# Reading an antibody interface on a heavy metal-binding domain

A phenylalanine ring stands out from the strands of the target, a heavy metal-binding domain-containing protein from Limosilactobacillus. The binder is an antibody Fv, numbered sequentially along each chain. All structures and outcomes here come from computation, not measurement.

Target sequence: MEAVDEITLTTTEKIPENDYRIIGLVFGTATGEEKASAHEQAIKVLRDKAKRVGADVVVAMRFESTSSIVTAYGTAVKIVK

Starting design: VH: QVQLQESGPGLVKPSETLSLTCTVSGFSKGFNFYHWVRQAPGKGLEWLGVILNDGRTVYNTPFTSRLTISVDTSKNQFSLKLSSVTAADTAVYYCARSTLDYDVHWGQGTLVTVSS VL: EIVLTQSPDFQSVTPKEKVTITCRASQSVADDLHWYQQKPDQSPKLLIKHATTLDSGIPSRFSGSGSGTDFTLTINSLEAEDAATYYCQQSLLGYLTFGQGTKLEIK

Co-folded model of the target and the binder:
């Protein structure tokens, strides 16, 4: 059974039932003429980066946008058992 | 054209709190990382920590118990507080601003001496 | 924590010669490795960003190479104004570290 396909993203700083250790900041940036498509792509890049650094969850995730760039970012964490 | 300027006392007594402010020539949209870096006399560069536009911080591990970085976007300022200082905290303190594509601007630096 | 180890710590060099400075990371930083020049009593100056990209206004005699853990800064024809201390710096995960520095002096 794999949770690996999709890293959990949350906009809050807490995750239920677990303490965590902070790995660091992860970012996913995308450009595009359609904002919805750019948001989806930014999230995909963010998840890929979080997976590569061994994160279990990305907490406090947010978007920041300029006229042509959408960035998803958050804090990559490792759950402490 | 981003300009940064450090300000604060140049002399701090041992055991007290070192407090510095960096004034930025305007916070912009997009991602900005606001850093504090220091350099003891004759030594290398030491990163202290960063604050993002949204107030999120990351601190260098040795400083996590003593360091607070804060931001006041209404004043275009971010600040450093380092508690319980000793002579080892004597250094030139720099503020810096970077972006995701690594566009970087540094302040001029300010010497802070910790001495009785 | 990612440790950056530069080599050499110090080098005395002749003008017009090629100079190579290396930086080794204790774990992969991909291309999130940058090079700075610092002269006495001045702020650090960015030379190379993302391992290989020359920052705006930096002379073309400077170049960077490498990825992952092994990185190199090259000065192809040293000029007297290049006497300075050079630092590598990684920015992976928003946690920054600097190498210990390499001081270049002119013979």
């Amino acid at each position: 059974m794999e949770a690996v396909d999709e890293i959990t993203l949350t906009t809050t700083e807490k995750i239920p039932e677990n303490d965590y250790r902070i790995i660091g900041l992860v970012f996913g940036t995308a450009t595009g003429e359609e904002k919805a498509s750019a948001h989806e792509q930014a999230i995909k890049v963010l998840r890929d980066k979080a997976k590569r650094v061994g994160a279990d969850v990305v907490v406090a995730m947010r978007f920041e946008s300029t006229s042509s760039i959408v960035t998803a970012y958050g804090t990559a964490v490792k759950i402490v058992k | 054209q981003v300009q940064l300027q450090e300000s604060g006392p140049g002399l701090v007594k041992p055991s007290e709190t070192l407090s510095l402010t960096c004034t930025v020539s305007g916070f912009s949209k997009g991602f900005n990382f606001y850093h504090w870096v220091r350099q003891a006399p004759g030594k290398g560069l030491e990163w202290l920590g960063v604050i993002l536009n949204d107030g999120r911080t990351v601190y260098n591990t040795p400083f996590t118990s003593r360091l607070t970085i804060s931001v006041d976007t209404s004043k275009n300022q971010f600040s450093l507080k380092l508690s319980s200082v000793t002579a080892a905290d004597t250094a030139v303190y720099y503020c810096a601003r970077s972006t995701l594509d690594y566009d970087v601007h540094w302040g001029q630096g300010t010497l802070v001496t910790v001495s009785s | 924590e990612i440790v950056l180890t530069q080599s050499p710590d110090f080098q005395s060099v002749t003008p017009k010669e090629k100079v190579t400075i290396t930086c080794r990371a204790s774990q992969s930083v991909a291309d999130d490795l940058h090079w700075y020049q610092q002269k006495p009593d001045q702020s650090p100056k960015l030379l190379i960003k993302h391992a290989t990209t020359l920052d705006s206004g930096i002379p073309s005699r400077f170049s960077g190479s490498g990825s992952g853990t092994d990185f190199t800064l090259t000065i192809n024809s040293l000029e007297a104004e290049d006497a300075a201390t050079y630092y590598c710096q990684q920015s992976l995960l928003g946690y920054l570290t600097f190498g210990q520095g390499t001081k270049l002096e002119i013979k």

Each variant is compared with the parent, the best design so far. A mutation is carried forward only when its variant becomes the parent.

## Heavy-chain p.Val58Thr

Problem: What happens when a hydroxyl replaces a methyl group in CDR-H2?

Solution: The mutation is disfavored by the calculation. Valine rests against target Leu25, while the variant has no reliable pose. Threonine has nearly the same shape, so polarity is the likely cost.

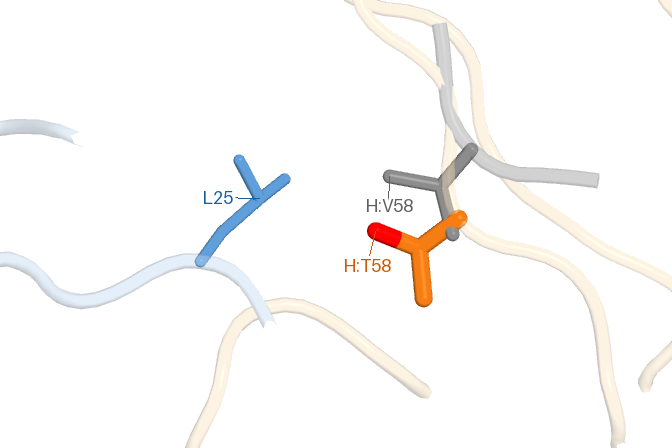
Heavy-chain p.Val58Thr beside target Leu25, with the old side chain gray, the new one orange and the target blue. The close-ups each come from a single predicted structure, whose polar contacts are dashed; some don't hold up in repeat predictions, and the text doesn't count them.

## Heavy-chain p.Asp54Trp

Problem: How does a large aromatic fare in place of this CDR-H2 acid?

Solution: It is expected to hurt. Aspartate forms a salt bridge with target Arg62 and both touches and hydrogen-bonds to target Tyr73. The variant cannot be placed with confidence; lost charge pairing and added bulk may both contribute.

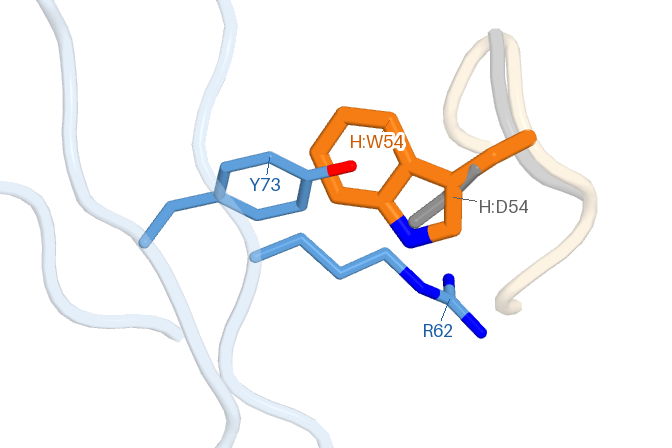
Heavy-chain p.Asp54Trp laid onto the parent's pose, with target Arg62 and Tyr73.

## Heavy-chain p.Phe31His

Problem: What does a smaller, more polar ring do in CDR-H1?

Solution: Computed binding goes down. Phenylalanine nestles among target Phe27, Glu64, Thr71 and Tyr73. Histidine probably covers this patch less well, though no dependable model shows its contacts.

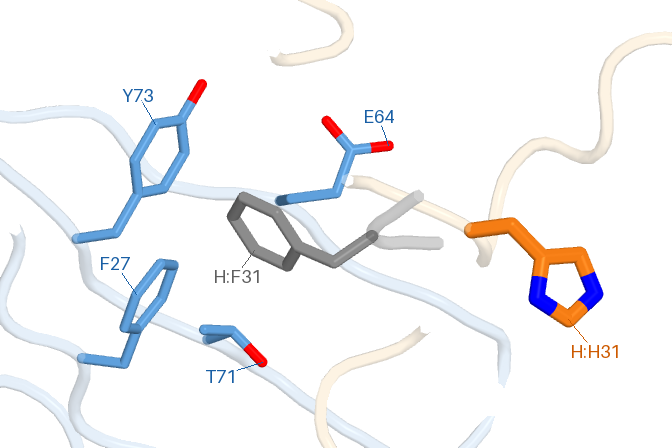
Heavy-chain p.Phe31His laid onto the parent's pose, with target Phe27, Glu64, Thr71 and Tyr73.

## Light-chain p.Gly94Leu

Problem: What follows from giving this CDR-L3 glycine a hydrophobic side chain?

Solution: The predicted effect is positive, and the variant becomes the parent. Glycine only grazes target Leu25, whereas leucine lies against both Leu25 and Phe27. The backbone hydrogen bond to Leu25 also moves from light-chain Leu93 to Leu94. Since that bond is merely relocated, the gain probably comes from covering nonpolar surface.

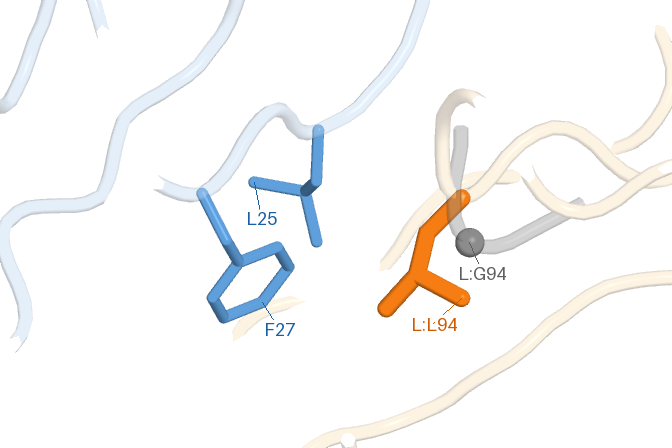
Light-chain p.Gly94Leu with target Leu25 and Phe27.

## Light-chain p.Leu94Ile

Problem: Does it matter where this CDR-L3 side chain branches?

Solution: The mutation is predicted to be severely damaging. Leucine pairs its backbone with target Leu25 while contacting Leu25 and Phe27; isoleucine yields no trustworthy pose. Branching next to the backbone may make that combination hard to achieve.

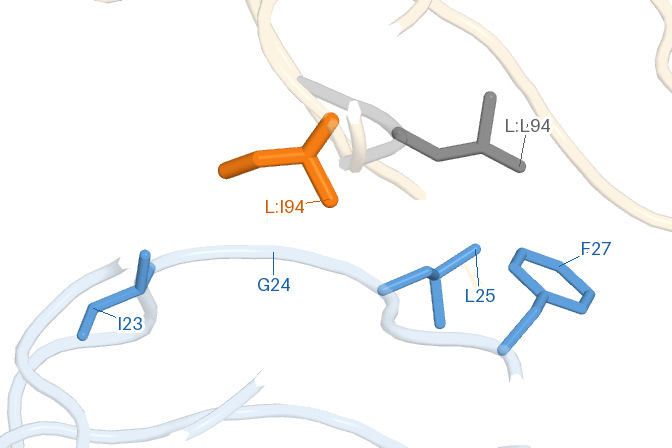
Light-chain p.Leu94Ile with target Ile23, Gly24, Leu25 and Phe27.

## Heavy-chain p.Leu100Ile

Problem: How does the same exchange play out in CDR-H3?

Solution: It is predicted to be tolerated, with little change, and the parent stays. Both residues touch target Phe27, and isoleucine also reaches Thr29. That extra contact brings no evident benefit.

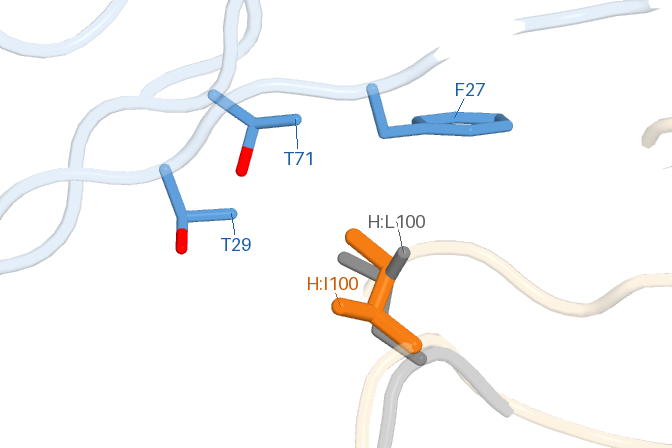
Heavy-chain p.Leu100Ile with target Phe27, Thr29 and Thr71.

## Heavy-chain p.Leu52Tyr

Problem: What comes of exchanging a CDR-H2 leucine for a phenolic ring?

Solution: The predicted effect is negative. Leucine spans target Leu25 and Tyr73, but tyrosine keeps only Tyr73. The backbone bond to Leu25 also returns from light-chain Leu94 to Leu93, which now touches target Val26. The larger ring may shift how the whole antibody sits.

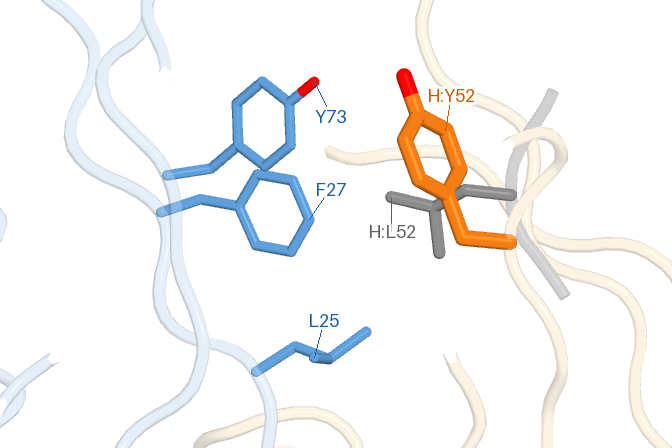
Heavy-chain p.Leu52Tyr with target Leu25, Phe27 and Tyr73.

## Heavy-chain p.Phe31Trp

Problem: How does CDR-H1 respond to a larger aromatic?

Solution: Computed binding drops steeply. Phenylalanine's seat among target Phe27, Glu64, Thr71 and Tyr73 gives way to an uncertain pose. Together with the histidine result, this suggests a site particular about ring size and polarity.

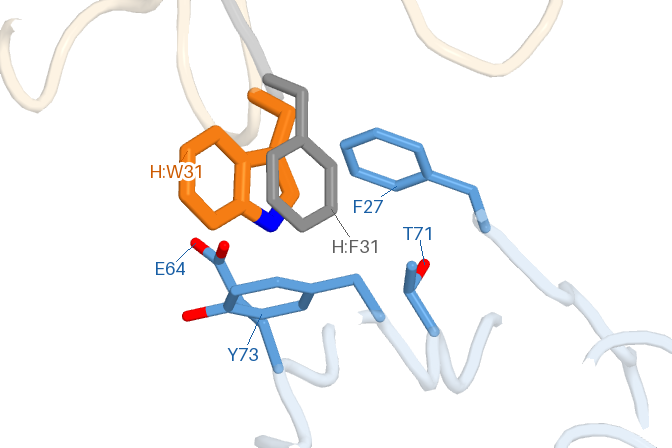
Heavy-chain p.Phe31Trp with target Phe27, Glu64, Thr71 and Tyr73.

## Light-chain p.Leu92Phe

Problem: What is the effect of an aromatic ring at this CDR-L3 position?

Solution: The calculation favors it, making this variant the parent. Leucine meets Arg52 and Val53 on the target helix; phenylalanine keeps both and adds Lys49. Lysine and arginine have long hydrocarbon stems, which plausibly suit a broad, flat ring.

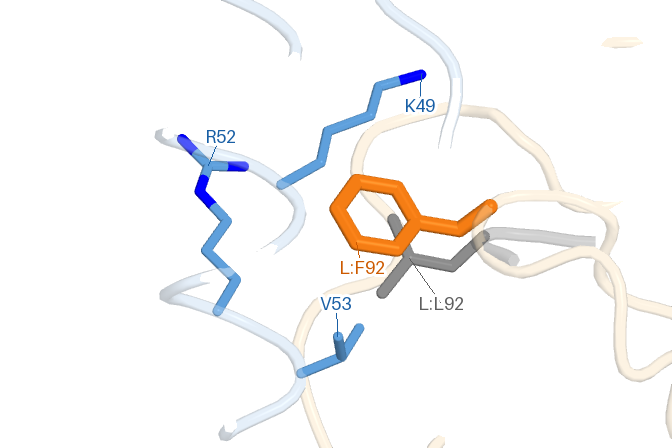
Light-chain p.Leu92Phe with target Lys49, Arg52 and Val53.

## Light-chain p.Asp32Glu

Problem: What does lengthening a CDR-L1 acid by one carbon do?

Solution: Computed binding is essentially unchanged, so aspartate stays. Either acid only brushes target Lys49 in these models, and the longer reach produces no closer pairing.

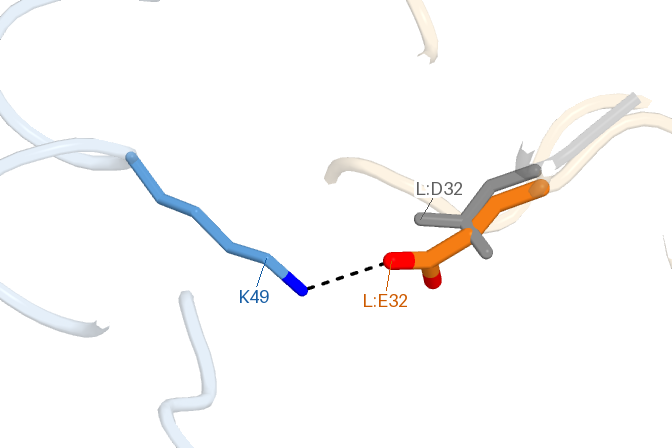
Light-chain p.Asp32Glu with target Lys49.

## Light-chain p.Phe92Tyr

Problem: What if the CDR-L3 ring carries a hydroxyl?

Solution: The predicted effect is neutral, and the parent keeps phenylalanine. Tyrosine retains target Lys49 and Val53 but loses Arg52. The ring common to both residues seems to matter more than that particular contact.

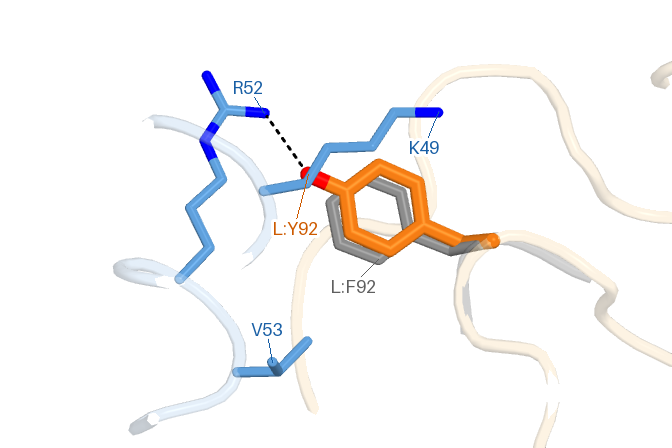
Light-chain p.Phe92Tyr with target Lys49, Arg52 and Val53.

## Light-chain p.Leu94Ile alongside Phe92

Problem: How does this CDR-L3 mutation fare now that light-chain Phe92 is present?

Solution: It is again strongly disfavored by the calculation. Leucine still bonds to the backbone of target Leu25 and covers Leu25 and Phe27, while the variant finds no convincing placement. The preference appears independent of the change two residues away.

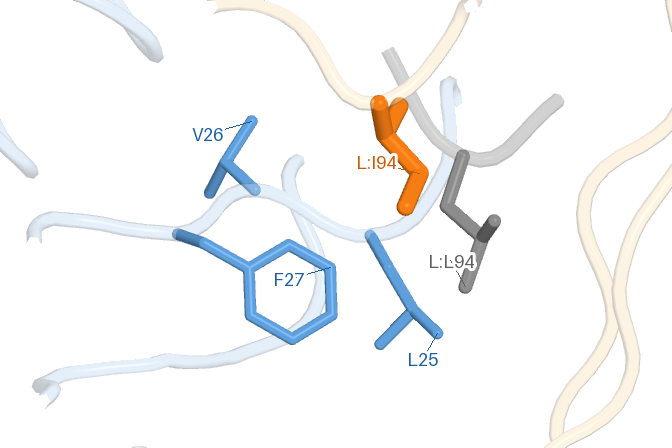
Light-chain p.Leu94Ile with target Leu25, Val26 and Phe27.

## Light-chain p.Leu93Glu

Problem: What happens when the intervening CDR-L3 residue becomes an acid?

Solution: This is expected to hurt greatly. Leucine sits against target Ile23, Gly24 and Val53, none of which offers a positive charge. The variant's pose is unresolved, but burying a carboxylate there would probably be costly.

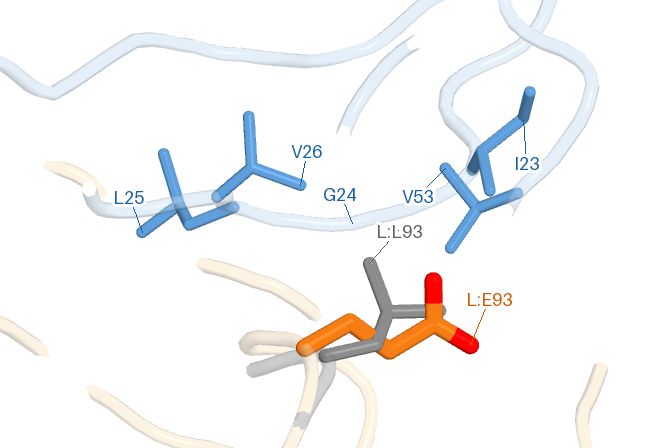
Light-chain p.Leu93Glu laid onto the parent's pose, with target Ile23, Gly24, Leu25, Val26 and Val53.

## Heavy-chain p.Val58Asp

Problem: How does a negative charge fare in place of this CDR-H2 valine?

Solution: Computed binding falls sharply. Valine leans on target Leu25, and the aspartate variant cannot be positioned reliably. As with threonine, the likely reason is a polar group facing a greasy side chain.

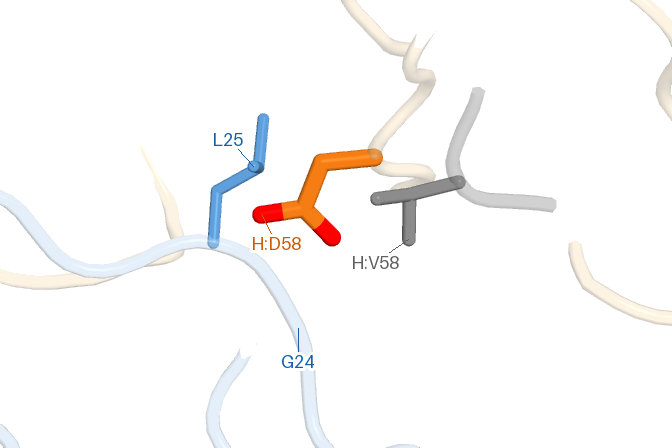
Heavy-chain p.Val58Asp with target Gly24 and Leu25.

## Light-chain p.Leu93Ile

Problem: What does moving the branch point do at this CDR-L3 position?

Solution: It is predicted to be advantageous, and the variant becomes the parent. Isoleucine preserves the contacts with target Ile23, Gly24 and Val53 and adds Val26. Its shape presumably fits better between strand and helix.

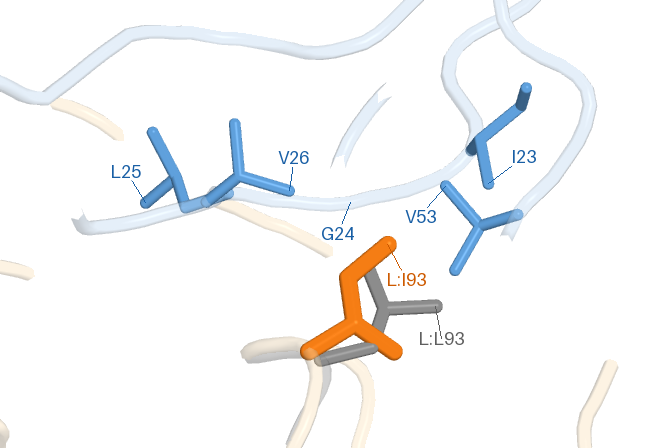
Light-chain p.Leu93Ile with target Ile23, Gly24, Leu25, Val26 and Val53.

## The resulting design

The best design overall carries light-chain p.Leu92Phe/p.Leu93Ile/p.Gly94Leu with the heavy chain unchanged. The calculation strongly favors it over the start, and its modelled interface is moderately confident.

Final sequence: VH: QVQLQESGPGLVKPSETLSLTCTVSGFSKGFNFYHWVRQAPGKGLEWLGVILNDGRTVYNTPFTSRLTISVDTSKNQFSLKLSSVTAADTAVYYCARSTLDYDVHWGQGTLVTVSS VL: EIVLTQSPDFQSVTPKEKVTITCRASQSVADDLHWYQQKPDQSPKLLIKHATTLDSGIPSRFSGSGSGTDFTLTINSLEAEDAATYYCQQSFILYLTFGQGTKLEIK

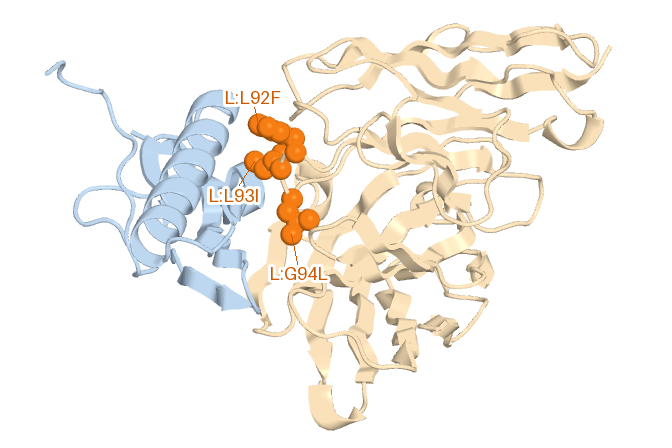
The final complex, with the target pale blue, the binder pale orange and side chains that differ from the start as orange spheres.

## What does this target want from a binder?

The predictions favor hydrophobic cover over target Leu25 and Phe27, extending to the helix. In the light chain, that means phenylalanine or tyrosine at 92 against the helix, isoleucine at 93 between helix and strand, and leucine at 94 with its backbone bonded to target Leu25. In the heavy chain, they favor phenylalanine at 31, leucine at 52, valine at 58, and leucine or isoleucine at 100. Heavy-chain Phe33 also meets target Phe27, though no variant tests it.

Polar contacts complete the final model. Light-chain Asp32 forms a salt bridge with target Lys49, and light-chain Gln27 hydrogen-bonds to the backbone of target Arg52. Heavy-chain Arg56 bonds to target Thr75 and the Ala60 backbone, despite lying near the like charge of target Arg62. Heavy-chain Asp54 is preferred to tryptophan, although its initial salt bridge is absent from the final model.

The predictions argue against polar residues at heavy-chain 58, an acid at light-chain 93, bulky rings at heavy-chain 52 or 54, and histidine or tryptophan at heavy-chain 31. Shape must be judged position by position: replacing leucine with isoleucine is expected to help at light-chain 93, change little at heavy-chain 100, and hurt badly at light-chain 94.